The target is the transcriptional repressor NrdR from Candidatus Woesebacteria.

Target sequence: MDCPFCGSSQIMVSNSRPNSKRNKIWRRRKCLECNNTFTTYENINLNYLTVIKKSGKKERFSRIKLYASIYHSSLDKKGVDRGDASLFTEKIVSEVEGVLLNLRRKSVSTGEIKETVLKILRKRSPDTFLRYLAYWEGVDQRKLLSSVRRYFIEK

Starting minibinder: QDDAIEKLLQIKEDNLEGLAEAAVMALVAVVEFRRNRYKGESSEEFEELRDLADELIDKFIEFQEKSQ

The predicted pose of the binder on its target:
């Protein structure tokens, strides 16, 4: 990789640390030509996952699609700062990816991804949970209310 | 949907079950409104419904957390 400050290829790794979940590696790098330092992150790209839809159709896992769905839900409340929503969404997507990676499988259903998202959101933001759930079950008010009771009331 | 706002205003918000029902009804109405009216703009009706949904969700979450 080339130095982002001067373009030199003379880059050394001065420190490396895995995160606590061991699915990302933090690396501090130093350019030997200009002496600037910068940080890189290495993670496993989950695009090897096949997502099986309810119809039986298959598609590749898309981090961008997952991010967009959660980001939309987090902004549904009026007055939410877009920067805060973006940072929140990044945290949720990273947690979801960690769970999916640890399944040690090559395929997942859209239902399994949804359930993973809901479990994380229930803990991290009940507001975003409710809005995310409504996008999935919004035309079936009875199912939505049943899910809200199960996650918030009957437990 | 035309009278959805009026129905929501009549729901009693005096317990967790009632708040859950009110919040869910408001969210369903918001989702249905967006699906049926794609223009990329907010309407006055949508903003009123959204404001009500936001309030009901906040009240539900507050009540749920206090009734742990």
């Amino acid at each position: 990789m080339d130095c982002p400050f001067c373009g030199s290829s003379q880059i050394m790794v001065s420190n490396s640390r895995p995160n606590s979940k061991r699915n990302k590696i933090w690396r501090r790098r130093k350019c030997l030509e200009c002496n600037n330092t910068f940080t890189t992150y290495e993670n496993i790209n989950l695009n090897y996952l096949t997502v099986i839809k309810k119809s039986g159709k298959k598609e590749r896992f898309s981090r961008i699609k997952l991010y967009a769905s959660i980001y939309h839900s987090s902004l549904d409340k009026k007055g939410v700062d877009r920067g805060d929503a973006s940072l929140f969404t990044e945290k949720i997507v990273s947690e979801v990816e960690g769970v999916l990676l640890n399944l040690r499988r090559k395929s997942v259903s859209t239902g399994e991804i949804k359930e993973t998202v809901l479990k994380i959101l229930r803990k991290r933001s009940p507001d975003t949970f409710l809005r995310y759930l409504a996008y999935w079950e919004g035309v079936d008010q009875r199912k939505l209310l049943s899910s809200v009771r199960r996650y918030f009331i009957e437990k | 949907q035309d009278d959805a706002i009026e129905k929501l205003l009549q729901i009693k918000e005096d317990n967790l079950e009632g708040l859950a029902e009110a919040a869910v009804m408001a969210l369903v109405a918001v989702v249905e409104f967006r699906r049926n009216r794609y223009k990329g703009e907010s309407s006055e009706e949508f903003e009123e419904l959204r404001d009500l949904a936001d309030e009901l969700i906040d009240k539900f979450i507050e009540f749920q957390e206090k009734s742990q």

All structures and outcomes here were predicted by computer, and none was measured experimentally.

L27D caused a large predicted loss of affinity. Leu27, on the binder's second helix, had rested against target Leu130, Arg131 and Ala134, and the variant could not be placed reliably. Burying a carboxylate in this largely nonpolar patch probably cost too much, even with an arginine nearby.

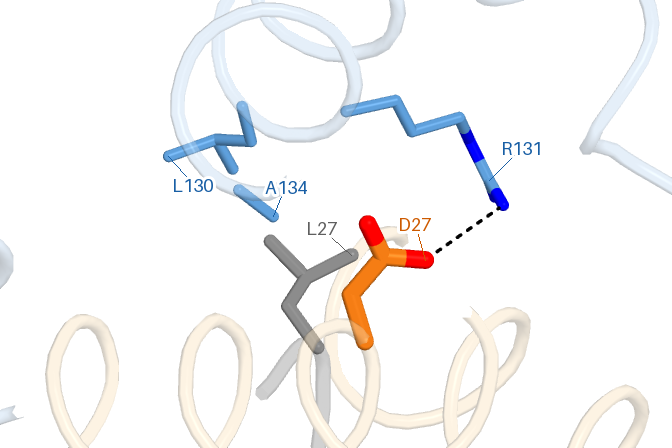
L27D beside target Leu130, Arg131 and Ala134, with the old side chain gray, the new one orange and target residues blue. Here and below, any dashes link polar atoms that lie close in one sampled model; the text goes by what most predictions agree on, which may be fewer bonds.

V24W, I57N and Q64E together ranked far lower than the parent sequence. Val24 had nestled against target Leu144, Leu145 and Val148. On the third helix, Ile57 had touched target Asp127 and Leu130, and Gln64 had hydrogen-bonded to the target's Phe152 backbone. No dependable complex emerged, so crowding by tryptophan and added polarity were both possible causes.

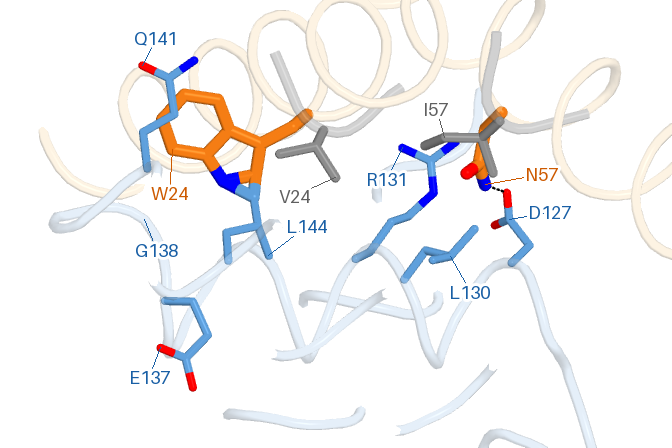
V24W and I57N near target Asp127, Leu130, Gln141 and Leu144.

With R34G and R35M, predicted affinity decreased sharply. Binder Arg34 had formed a salt bridge with target Asp76, while Arg35 only grazed target Tyr135 and Val139. The binding mode became uncertain. Glycine removed the charge pair and may have weakened the helix, though methionine could also have contributed.

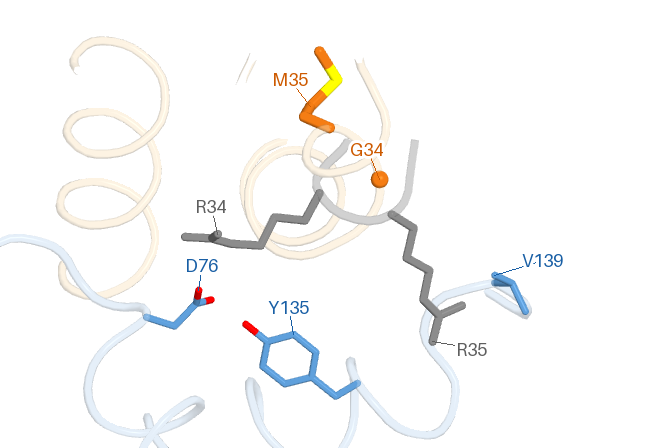
R34G and R35M, overlaid on the parent's pose, with target Asp76, Tyr135 and Val139.

The variant carrying L27A, E47A and D54T was expected to be a much weaker binder. Binder Glu47 had only brushed target Lys78, but Asp54 had contacted Lys77, hydrogen-bonded to the Lys78 backbone and paired with Arg131. Losing that carboxylate along with the bulk of Leu27 plausibly explained why no convincing pose was found.

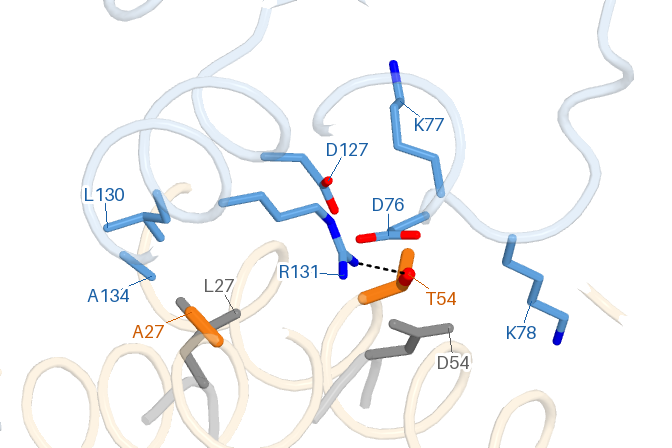
L27A and D54T with target Lys77, Lys78, Leu130, Arg131 and Ala134.

A4I increased predicted affinity and entered the parent sequence. Neither residue at this first-helix position made lasting contact with the target, so the contacts did not explain the gain. Better packing within the binder was one possibility.

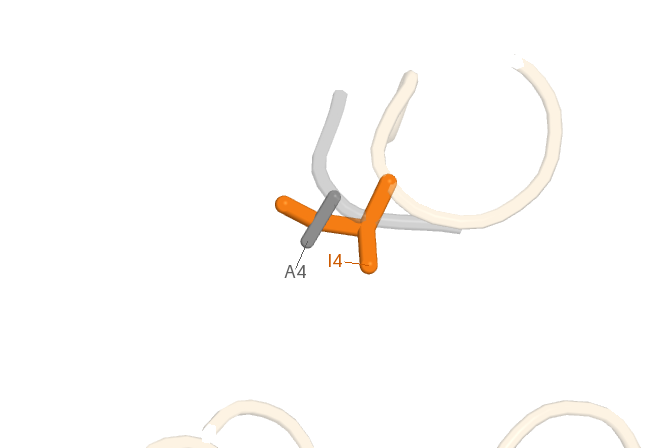
A4I, with no target residue close enough to show.

Pairing V28E with D58E made binding far less likely, by the model. Binder Glu28 kept valine's contact with target Gln141 and added a hydrogen bond to it. However, the longer Glu58 lost aspartate's salt bridge to target Lys77, and binder Phe60 and Gln64 lost links to target Val148 and the Phe152 backbone. These losses along the third helix may have outweighed the new bond.

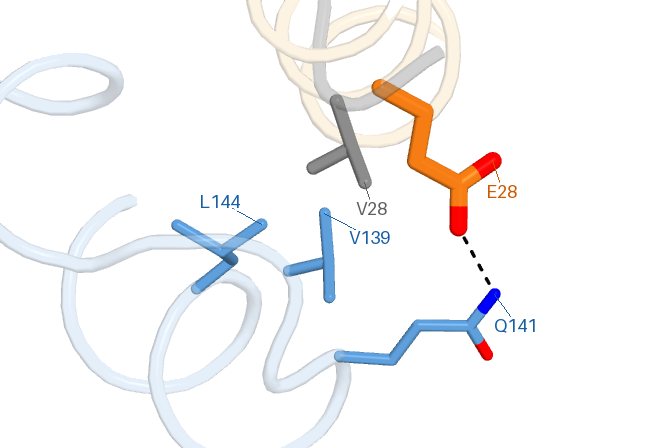
V28E with target Val139, Gln141 and Leu144.

L27V, V31I and D51E produced a predicted loss. Binder Val27 reached only target Leu130, giving up Arg131 and Ala134, while Ile31 sat more firmly against target Ala134 and Tyr135. Glu51 still touched target Lys78, but without the salt bridge. As with the earlier replacements, position 27 seemed to need leucine's nonpolar reach, although the lost charge pair could also have mattered.

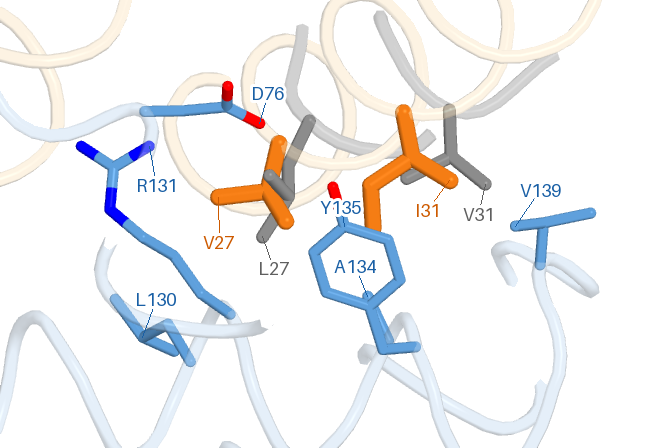
L27V and V31I with target Leu130, Arg131, Ala134 and Tyr135.

V28S, E32Q and Q64L ranked higher, and all three were carried forward. Binder Ser28 still touched target Gln141 and gained a hydrogen bond to the Gly138 backbone. Gln32 bonded to the backbone of target Val139, which glutamate had scarcely reached, and binder Val31 and Arg35 also settled against this loop. Leu64 gave up glutamine's hydrogen bond but stayed against target Phe152. A small hydroxyl likely suited the exposed loop backbone, and leucine the aromatic ring, but their contributions were not separated.

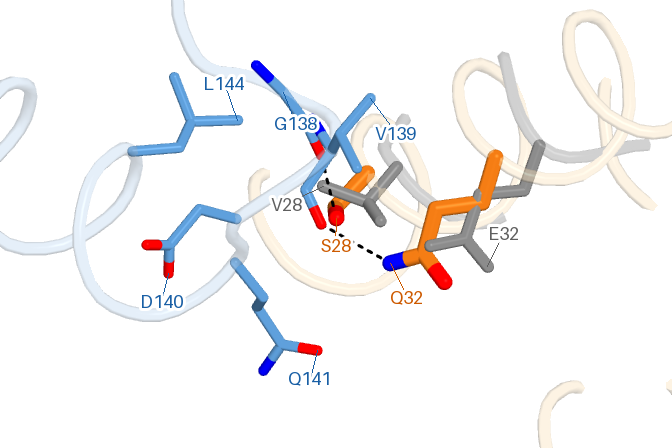
V28S and E32Q with target Gly138, Val139 and Gln141.

Predicted affinity decreased with D54V. Valine only skimmed the target, without aspartate's bonds to the Lys78 backbone and Arg131. Binder Glu47 also lost a salt bridge to target Lys78, and binder Arg50 a hydrogen bond to the target's Asp76 backbone. This single mutation suggested that Asp54 organized a wider polar network.

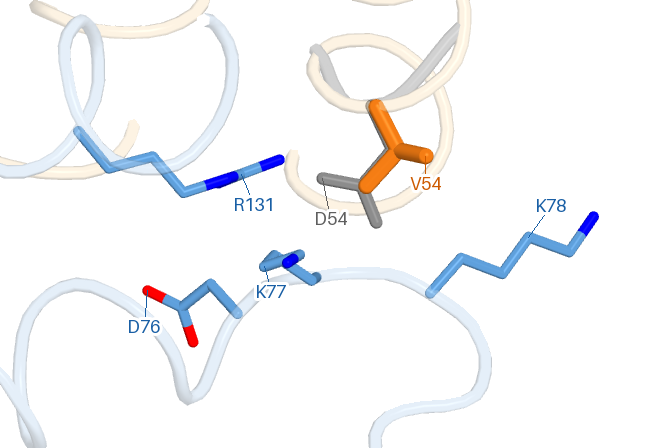
D54V with target Asp76, Lys77, Lys78 and Arg131.

E17D, V24M and S28I gave what was expected to be a weaker binder. Binder Asp17 kept the salt bridge to target Arg149 but no longer reached Ile153, and Met24 traded target Leu144 for Leu130. Ile28 added nonpolar contacts with target Val139 and Leu144 but could not reproduce serine's hydrogen bond to Gly138. Binder Val31, Gln32 and Arg35 lost their contacts with that loop too, so the bulkier residues may have disturbed the fit.

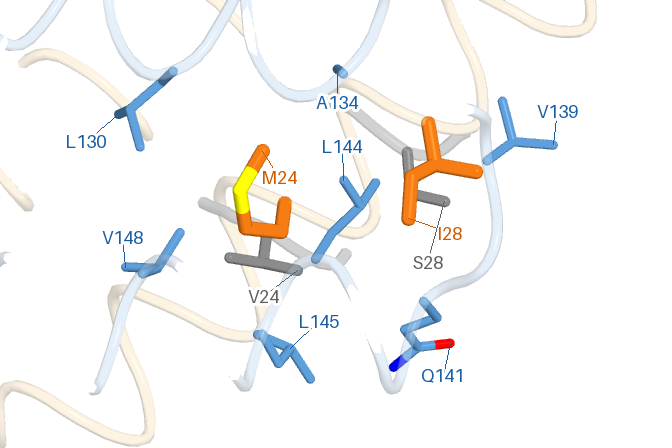
V24M and S28I with target Leu130, Val139, Gln141, Leu144 and Val148.

L9K and V30I brought a predicted gain and joined the parent sequence. Neither position, on the first and second helices respectively, engaged the target steadily before or after. Binder Val31 gained contact with target Val139, and Glu47 a backbone hydrogen bond to target Lys78, while the bond from Gln32 disappeared. Any benefit was presumably indirect.

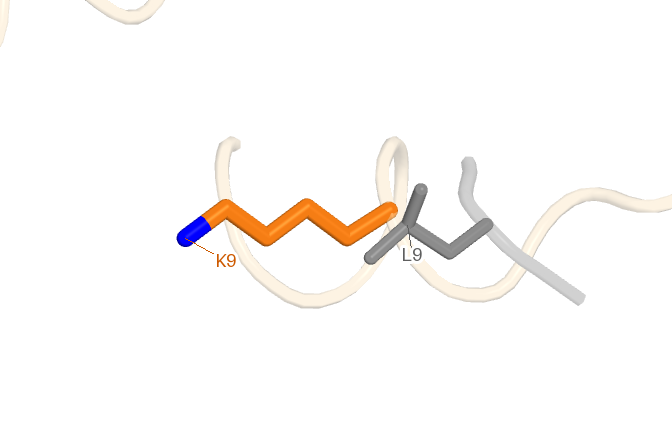
L9K, with no target residue within drawing range.

F33Y and S43E left predicted affinity essentially unchanged and were not kept. The added hydroxyl on the second helix and the new charge in a binder loop found no steady target partners, just as the original residues had none.

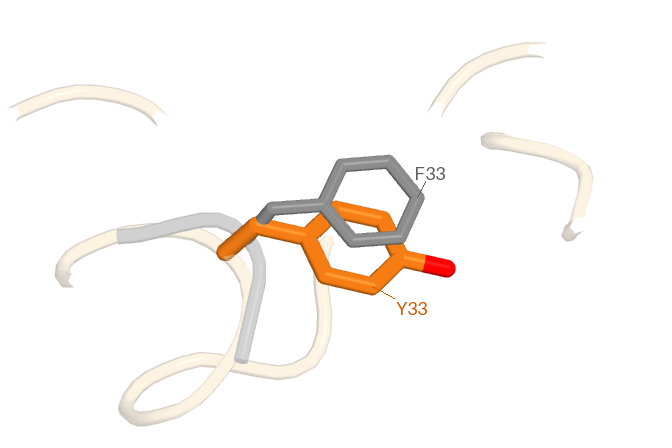
F33Y, without any target residue near enough to display.

E6Q ranked level with the parent sequence, which was retained. Removing this first-helix charge apparently mattered little, as neither side chain engaged the target.

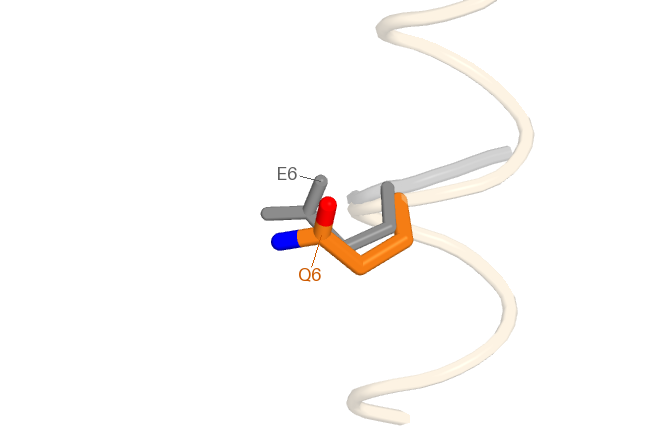
E6Q, with no target residue in range.

I11M, E13T and Y38R made no clear difference to the ranking and were set aside. The two loop positions and the second-helix position stayed out of regular contact with the target despite their altered chemistry.

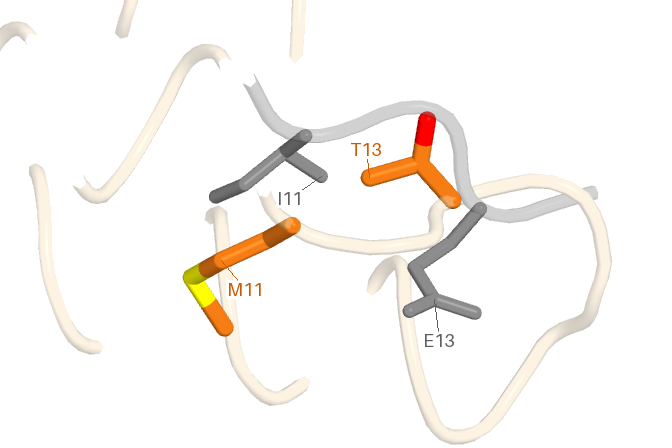
I11M and E13T, with no target residue close enough to include.

With L16R and Q32W, binding was about equally likely by the model, and the parent sequence stayed. Binder Arg16 lay against target Ile153 as leucine had, probably using its aliphatic stem. Trp32 lost glutamine's faint contact with target Val139, while binder Arg35 gained a hydrogen bond to the target's Tyr135 backbone. Both mutated positions appeared tolerant.

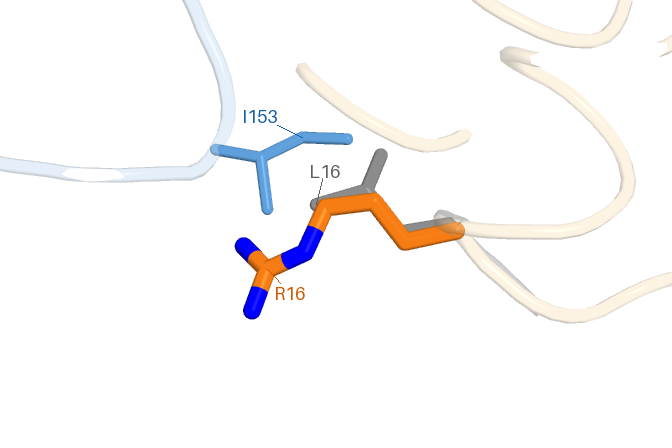
L16R next to target Ile153.

Predicted affinity fell steeply with E21F and I57Y. Binder Glu21 had leaned on target Leu145, and Ile57 had by then only lightly touched target Asp127, Leu130 and Arg131. The variant had no trustworthy pose. Light contact need not mean spare room, and either ring may have obstructed the fit.

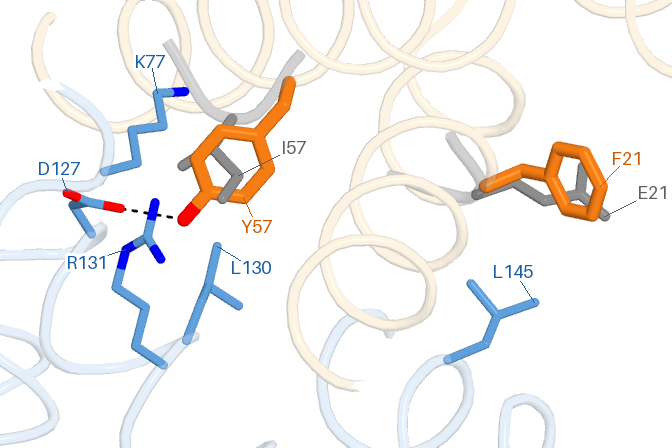
E21F and I57Y with target Lys77, Asp127, Leu130, Arg131 and Leu145.

D58N and I61Y ranked lower. Binder Asn58 relieved a close approach to the like-charged target Asp127 but lost the salt bridge to Lys77. Tyr61 kept isoleucine's contacts with target Pro126 and Leu130, exchanged Asp127 for Phe152 and hydrogen-bonded to the Pro126 backbone. Binder Glu47 meanwhile lost its bonds to target Lys78. As with D58E, a looser hold on the lysine loop was a plausible cause.

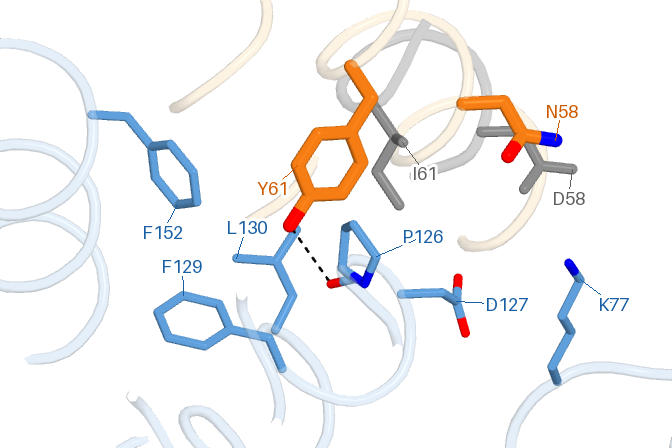
D58N and I61Y with target Lys77, Pro126, Asp127, Leu130 and Phe152.

D54L with F60A led to a large predicted loss. Leucine could not supply the polar bonds of Asp54, and alanine removed the ring that had spanned target Leu130, Val148 and Phe152. The complex could no longer be modelled with confidence, probably because both polar and nonpolar anchors were gone.

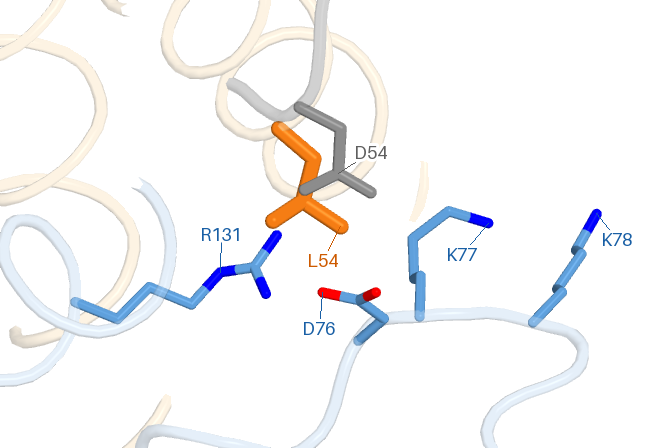
D54L with target Asp76, Lys77, Lys78 and Arg131.

The best design carried A4I, L9K, V28S, V30I, E32Q and Q64L. It ranked far higher than the start and had a confidently predicted interface.

Final sequence: QDDIIEKLKQIKEDNLEGLAEAAVMALSAIVQFRRNRYKGESSEEFEELRDLADELIDKFIEFLEKSQ

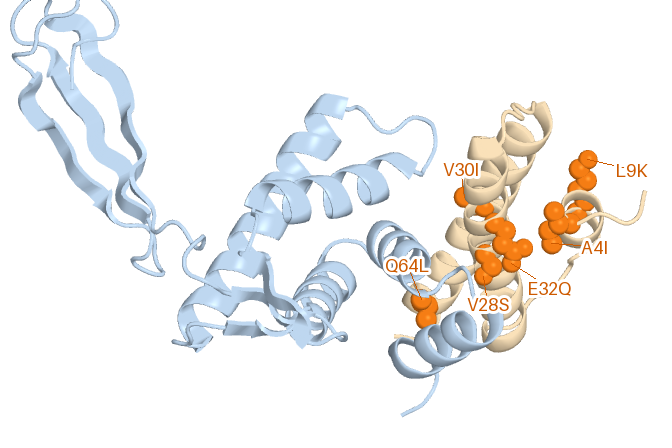
The final complex, with the target pale blue, the binder pale orange and side chains differing from the start as orange spheres.

The predictions favored a nonpolar center on the binder's second and third helices. Val24, Leu27, Phe60, Ile61 and Leu64 covered target Leu130, Ala134, Leu144, Leu145, Val148 and Phe152. Around it, they favored aspartate at binder positions 51, 54 and 58 facing target Lys78, Arg131 and Lys77, with binder Arg34 opposite target Asp76 and binder Glu17 opposite target Arg149. Small, polar Ser28 appeared to suit the target's Gly138 loop.

The predictions most clearly disfavored a carboxylate at binder position 27 and valine in place of Asp54, each tested alone. Evidence from combined mutations also argued against shrinking Leu27 or Phe60, enlarging Val24, replacing Ile57, and lengthening or neutralizing Asp58. Positions away from the target were often tolerant, and some offered predicted gains without making any contact of their own.